Biochemist: The target is a GGDEF domain-containing protein from Rhizobium mongolense: MERIGKNEPVLTLERLPLISELAMIDAAIVAYGQVSDDLHRTNSILQGLAEKDPLTGLANRRTFESYLAAVLTRPAISSPGVAIMMIDIDHFKSVNDTFGHLAGDRSLVAVANVLTSVPWQANHLAARYGGEEFVVVLEECSLEQAIERAEWLRRSVQELNIETGTGPFLRLTASVGIAVANSVSDQPPDIIARADRALYTAKKNGRNNVQVASLDIGISKAG

The starting binder is a nanobody: QVQLVESGGGLVQSGDSLRLSCTASGRTISDLAVGWYRQAPGKRRELVADIFPSGGTLYADSVKGRFTISRDNTKDTVYLQMNSLKPEDTAVYYCNADDVKTAVEYWGKGTQVTVSS

Where do they meet?

Structural biologist: Mainly along the target's helix from Glu144 to Glu159, where Trp152 and Arg155 lie among several glutamates. The nanobody covers it with CDR2, CDR3 and part of its framework. Numbering is sequential along each chain, with no antibody scheme. The structures and binding changes come from a computer model's assessment of each mutant's interface, not from measurement.

Biochemist: What does Leu58Arg + Tyr59Leu do in CDR2?

Structural biologist: Predicted binding is greatly reduced. Binder Leu58 lies against target Pro119, Glu148, Arg149 and Trp152, while its neighbor Tyr59 only grazes the site. The mutant cannot be placed reliably, and this pairing doesn't separate the swaps' effects.

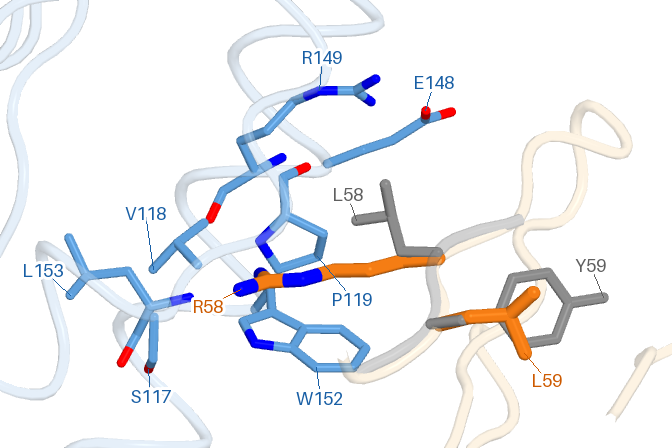
Leu58Arg + Tyr59Leu laid onto the parent pose, with old side chains gray, new ones orange, and target residues including Pro119, Arg149 and Trp152 blue. These views use one predicted model apiece and draw its polar contacts as dashes; a bond that most other predictions lack is treated as absent in the text.

Biochemist: And Phe52Val, in the same loop?

Structural biologist: That is computed to be strongly unfavorable. The binder's phenylalanine ring rests on target Glu148, and with valine no dependable pose emerges. Valine may be too small to cover that surface.

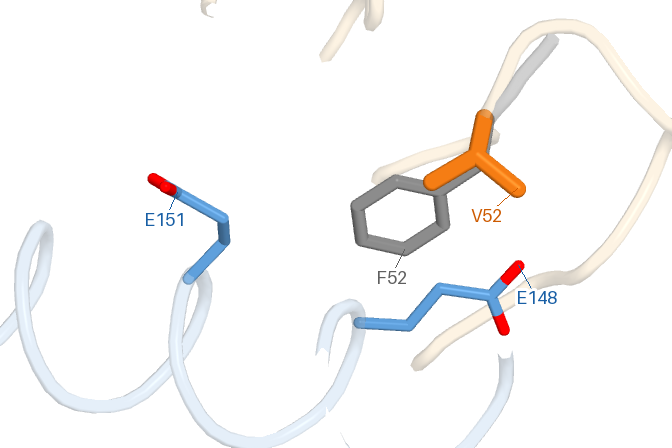
Phe52Val laid onto the parent pose, beside target Glu148 and Glu151.

Biochemist: What about Phe52Ile?

Structural biologist: Predicted binding again falls sharply, leaving the pose uncertain. Isoleucine is larger than valine and still hydrophobic, which suggests that the contact with target Glu148 depends on the ring's broad, flat shape.

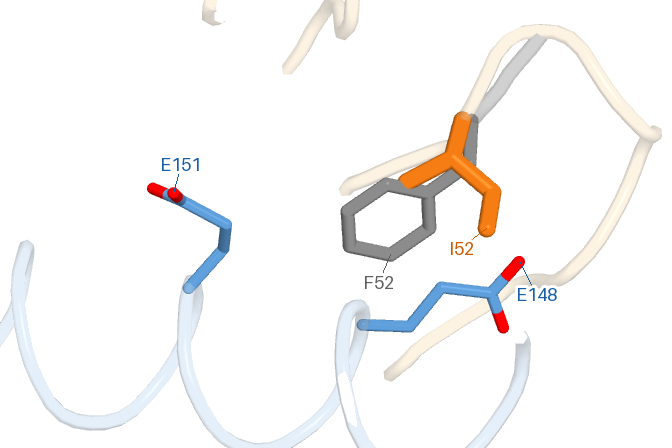
Phe52Ile superimposed on the parent pose, near target Glu148 and Glu151.

Biochemist: How does Leu58His fare?

Structural biologist: It is computed to be very unfavorable, with no trustworthy placement. A rigid, polar ring is probably a poor substitute for leucine against target Pro119 and Trp152.

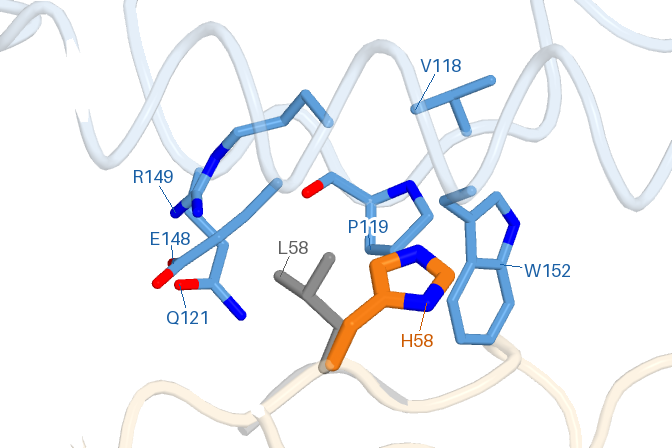
Leu58His laid onto the parent pose, among target Pro119, Glu148, Arg149 and Trp152.

Biochemist: What happens with Asp50Asn in CDR2?

Structural biologist: Predicted binding is greatly reduced, and the complex has no convincing arrangement. Binder Asp50 sits against target Trp152 and forms a salt bridge with target Arg155. Asparagine has nearly the same shape, so the missing charge is the likely cause.

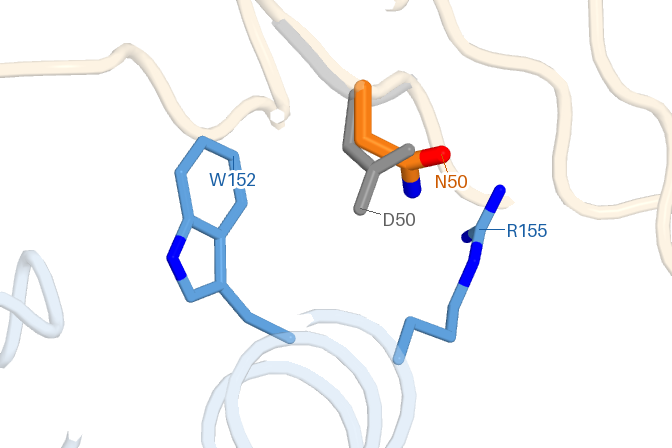
Asp50Asn superimposed on the parent pose, with target Trp152 and Arg155.

Biochemist: And Phe52Arg?

Structural biologist: The swap is computed to be strongly unfavorable. Arginine could in principle pair with target Glu148, yet no reliable pose appears. A flexible, charged chain apparently cannot replace the ring's packing.

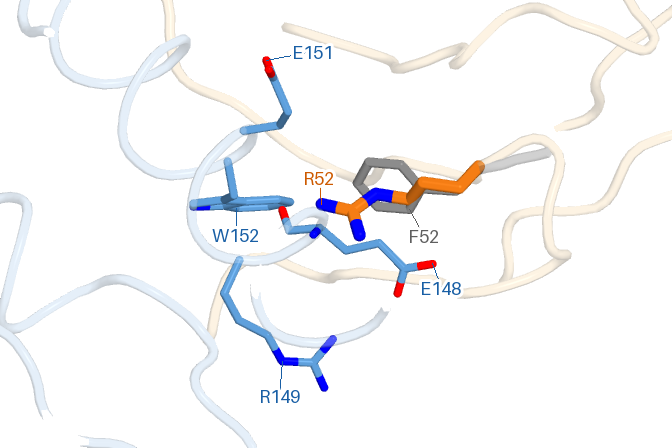
Phe52Arg laid onto the parent pose, near target Glu148, Arg149, Glu151 and Trp152.

Biochemist: What does Gly56Asn do in CDR2?

Structural biologist: Predicted binding is improved. Glycine hardly reaches target Glu148, whereas asparagine rests against it and hydrogen-bonds to it. An amide is a good donor for a carboxylate, which plausibly outweighs binder Ser54 losing its packing against target Glu144. This mutant becomes the parent sequence, on which further swaps are made and judged.

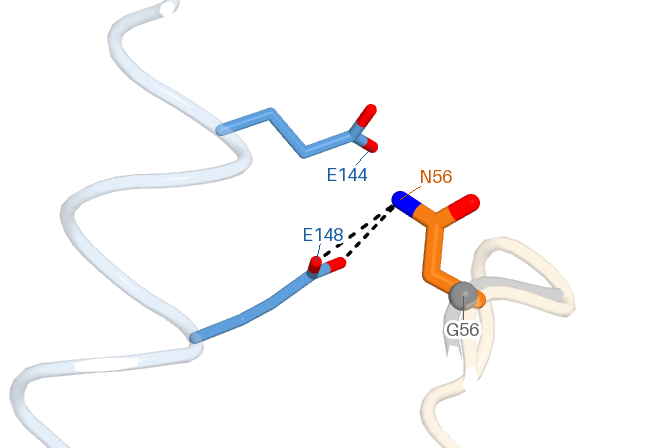
Gly56Asn with target Glu144 and Glu148.

Biochemist: How about nearby Ser54Tyr?

Structural biologist: It reduces predicted binding severely. Binder Ser54 hydrogen-bonds to target Glu148, and the mutant has no well-defined pose. Tyrosine also carries a hydroxyl, but its ring probably holds it too far out to do the same job.

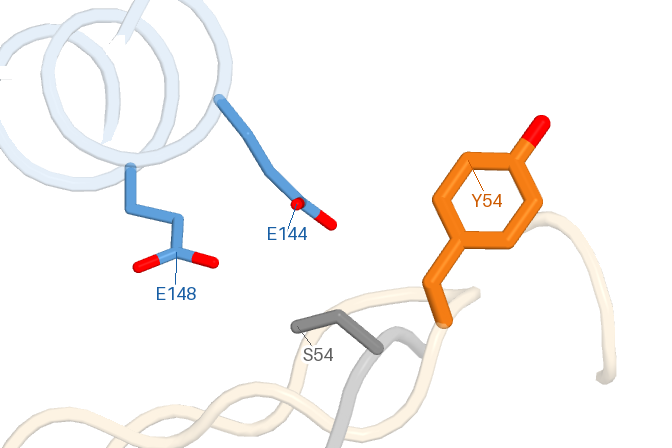
Ser54Tyr beside target Glu144 and Glu148.

Biochemist: And Val100Leu, in CDR3?

Structural biologist: That is computed to be favorable, and it joins Gly56Asn in the parent sequence. Both side chains lie against target Glu151, but the longer leucine may cover the glutamate's nonpolar stem better. The gain comes even though binder Asp98 loses its salt bridge to target Arg155.

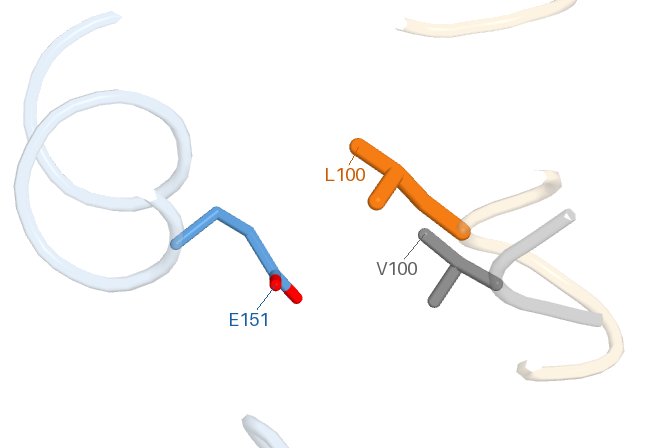
Val100Leu beside target Glu151.

Biochemist: What comes of Ala33Leu + Glu105Asp?

Structural biologist: Predicted binding is reduced. In CDR1, leucine presses against target Arg155, which alanine only brushes. In CDR3, the shorter aspartate gives up a faint contact with target Gln158. Elsewhere, binder Tyr37 gains a hydrogen bond to target Arg155, while binder Ser54 loses its bond to target Glu148. That loss may contribute, but neither swap can be singled out.

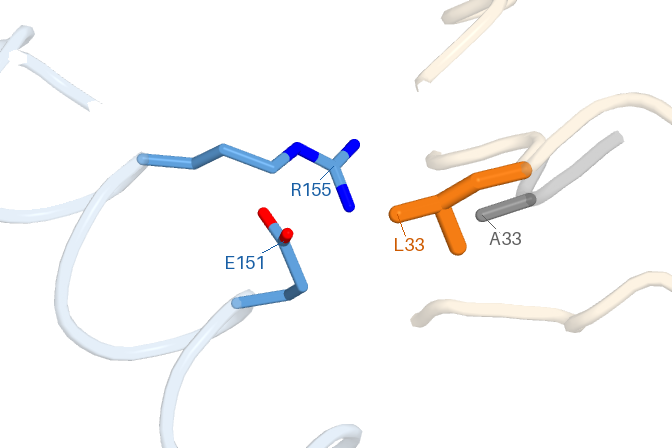
Ala33Leu with target Glu151 and Arg155.

Biochemist: What about Asp50Tyr?

Structural biologist: It is computed to be highly unfavorable. Tyrosine contacts target Trp152 and Arg155 but cannot form aspartate's salt bridge, and binder Asp98 pairing with that arginine again doesn't compensate. Together with Asp50Asn, this points to a need for negative charge at binder position 50.

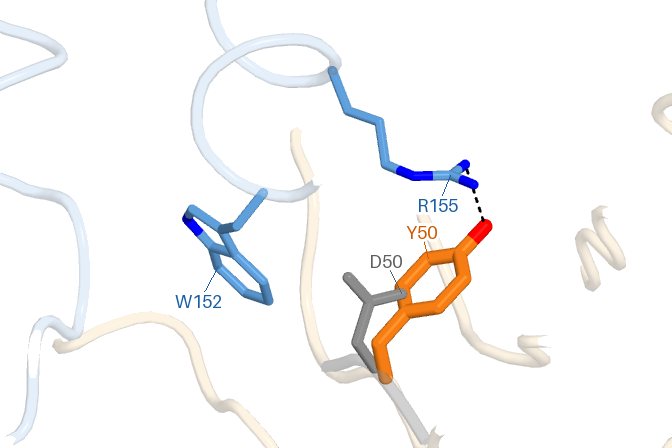
Asp50Tyr beside target Trp152 and Arg155.

Biochemist: And Leu58Phe?

Structural biologist: Predicted binding drops steeply. Phenylalanine keeps leucine's contacts with target Pro119, Arg149 and Trp152 and also reaches target Glu148, which the current parent's leucine doesn't. However, framework Arg44, Arg45 and Ala60 lose their packing against target Leu160, Glu159 and Trp152, respectively. The larger ring may change how the framework sits.

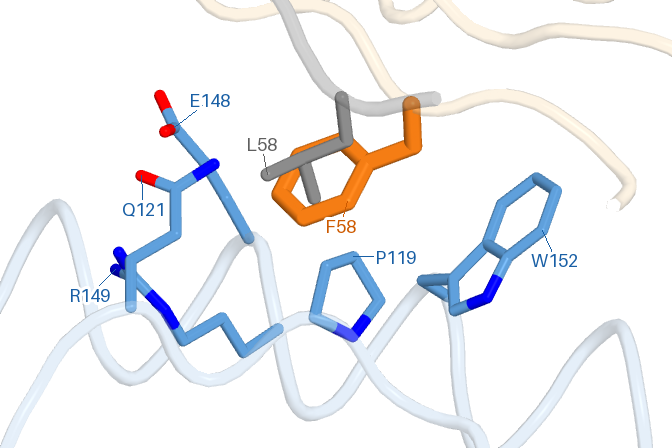
Leu58Phe among target Pro119, Gln121, Glu148, Arg149 and Trp152.

Biochemist: How does Ser54Asp fare?

Structural biologist: This mutant is computed to be strongly unfavorable. Serine's hydrogen bond gives way to a negative charge near target Glu144 and Glu148, so repulsion is likely. Binder Arg45 also stops packing against target Glu159.

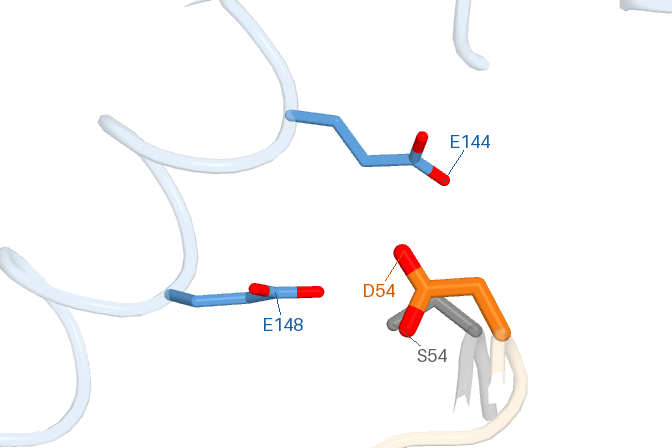
Ser54Asp near target Glu144 and Glu148.

Biochemist: What does Phe52Asn do?

Structural biologist: Predicted binding is greatly reduced. The nanobody adopts a different pose, with its Asn52 against target Tyr200 and joined to it by a backbone hydrogen bond. As with the other replacements here, the ring on target Glu148 seems necessary to hold the original arrangement.

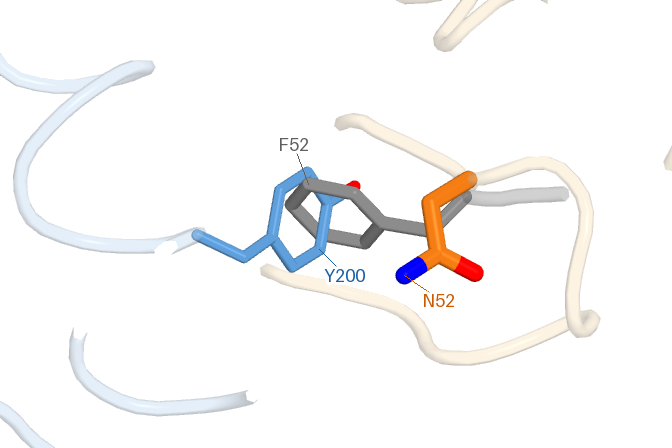
Phe52Asn near target Tyr200, with the parent binder laid onto the new pose.

Biochemist: And Leu100Thr?

Structural biologist: It is computed to be unfavorable. Threonine still touches target Glu151, and binder Tyr37 and Asn96 even gain hydrogen bonds to target Arg155, so the contacts alone don't explain it. Leucine outperforming both valine and threonine suggests that a longer nonpolar side chain fits better.

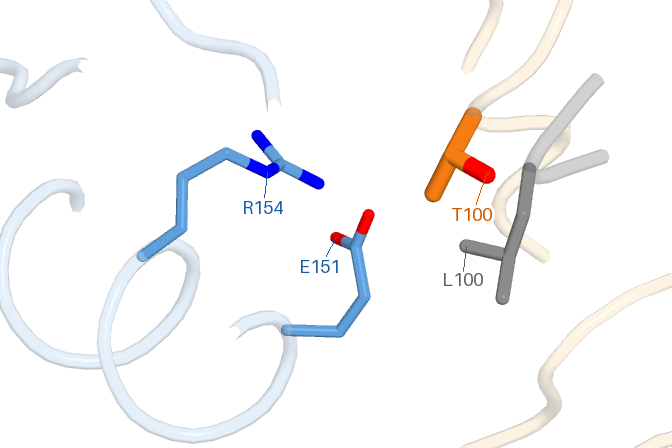
Leu100Thr with target Glu151 and Arg154.

Biochemist: What happens with Tyr59Val?

Structural biologist: Predicted binding is essentially unchanged, and the parent sequence keeps tyrosine. Either residue only skims target Pro119 and Trp152. That tolerance hints that Leu58Arg is the more damaging half of the earlier pair, though the replacement at binder position 59 differs.

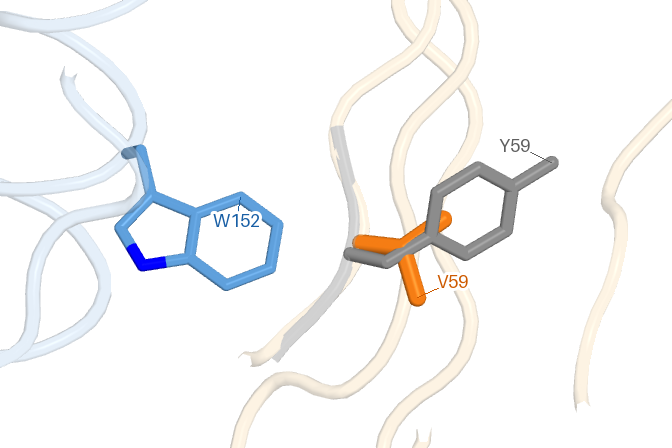
Tyr59Val near target Trp152.

Biochemist: How about Leu58Lys?

Structural biologist: Predicted binding is sharply reduced, and the pose shifts. Lysine still lies against target Trp152 but trades target Pro119 and Arg149 for packing and a hydrogen bond with target Ser156. Framework Tyr37 and Arg45 lose their packing against target Glu159, as does framework Arg44 against target Leu160. A positive charge probably suits leucine's niche poorly, especially beside an arginine.

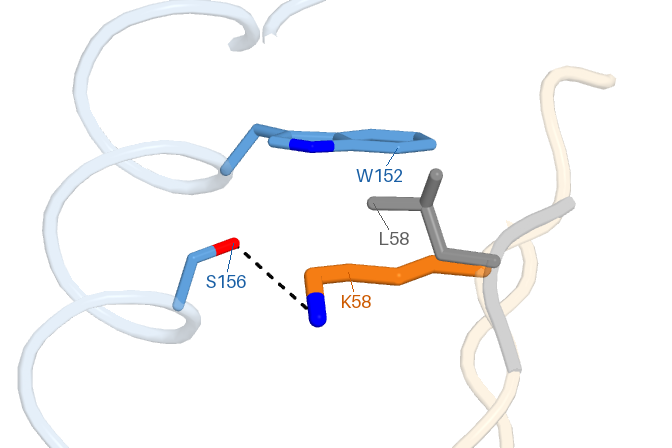
Leu58Lys with target Trp152 and Ser156, the parent binder laid onto the new pose.

Biochemist: And Asp98Leu + Ala103Leu, in CDR3?

Structural biologist: The pair is computed to be favorable and enters the parent sequence. Binder Asp98 has a salt bridge to target Arg154 but sits near the like-charged target Glu151. Leucine removes both interactions and rests against target Arg155. Binder Leu103 reaches target Asn209, where alanine has no consistent contact. Meanwhile, binder Leu47 meets target Arg155, and target Gln121 gains packing from binder Leu58 and a backbone hydrogen bond with binder Thr57. Less repulsion and broader packing may both help, but neither swap can take the credit alone.

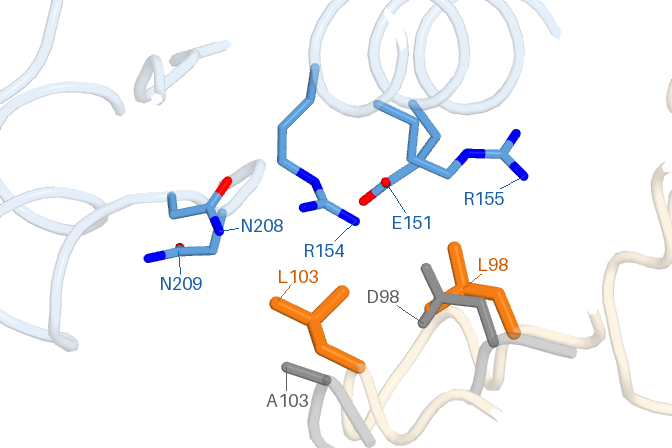
Asp98Leu + Ala103Leu among target Glu151, Arg154, Arg155, Asn208 and Asn209.

Biochemist: Which design is best overall?

Structural biologist: Gly56Asn + Asp98Leu + Val100Leu + Ala103Leu. Its predicted binding is greatly improved over the start, and its interface is modelled with confidence.

Its sequence is: QVQLVESGGGLVQSGDSLRLSCTASGRTISDLAVGWYRQAPGKRRELVADIFPSGNTLYADSVKGRFTISRDNTKDTVYLQMNSLKPEDTAVYYCNALDLKTLVEYWGKGTQVTVSS

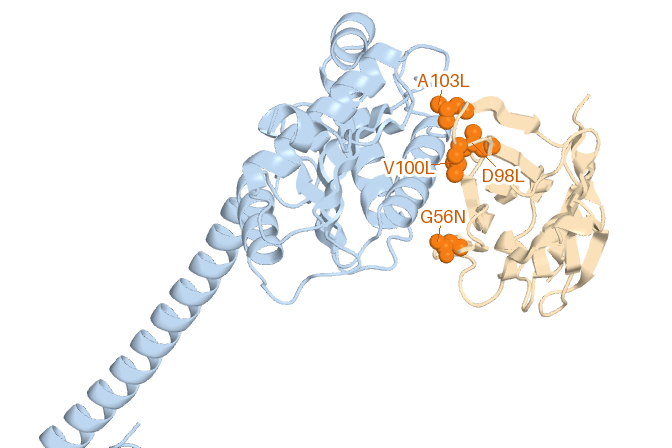
The whole final complex, with the target pale blue, the binder pale orange, and side chains that differ from the start as orange spheres.

Biochemist: So what does this target want from a binder?

Structural biologist: The predictions favor a closely fitted CDR2. That means negatively charged Asp50 facing target Arg155, the flat ring of binder Phe52 over target Glu148, and aliphatic Leu58 against target Pro119, Arg149 and Trp152. Small, neutral hydrogen-bond donors, binder Ser54 and Asn56, also suit target Glu148.

In CDR3, they favor leucine at position 100 over target Glu151, and leucines at 98 and 103, supported only as a pair, against target Arg155 and Asn209. Framework Tyr37, Arg44, Arg45, Leu47 and Ala60 complete the surface from target Trp152 to Leu160, though no swap tests them.

They argue against neutralizing binder position 50, replacing the ring at 52, adding bulk or negative charge at 54, putting a ring or positive charge at 58, or shortening 100. Although the target's helix is rich in charged residues, the predicted gains come from uncharged side chains that pack against it or hydrogen-bond to it.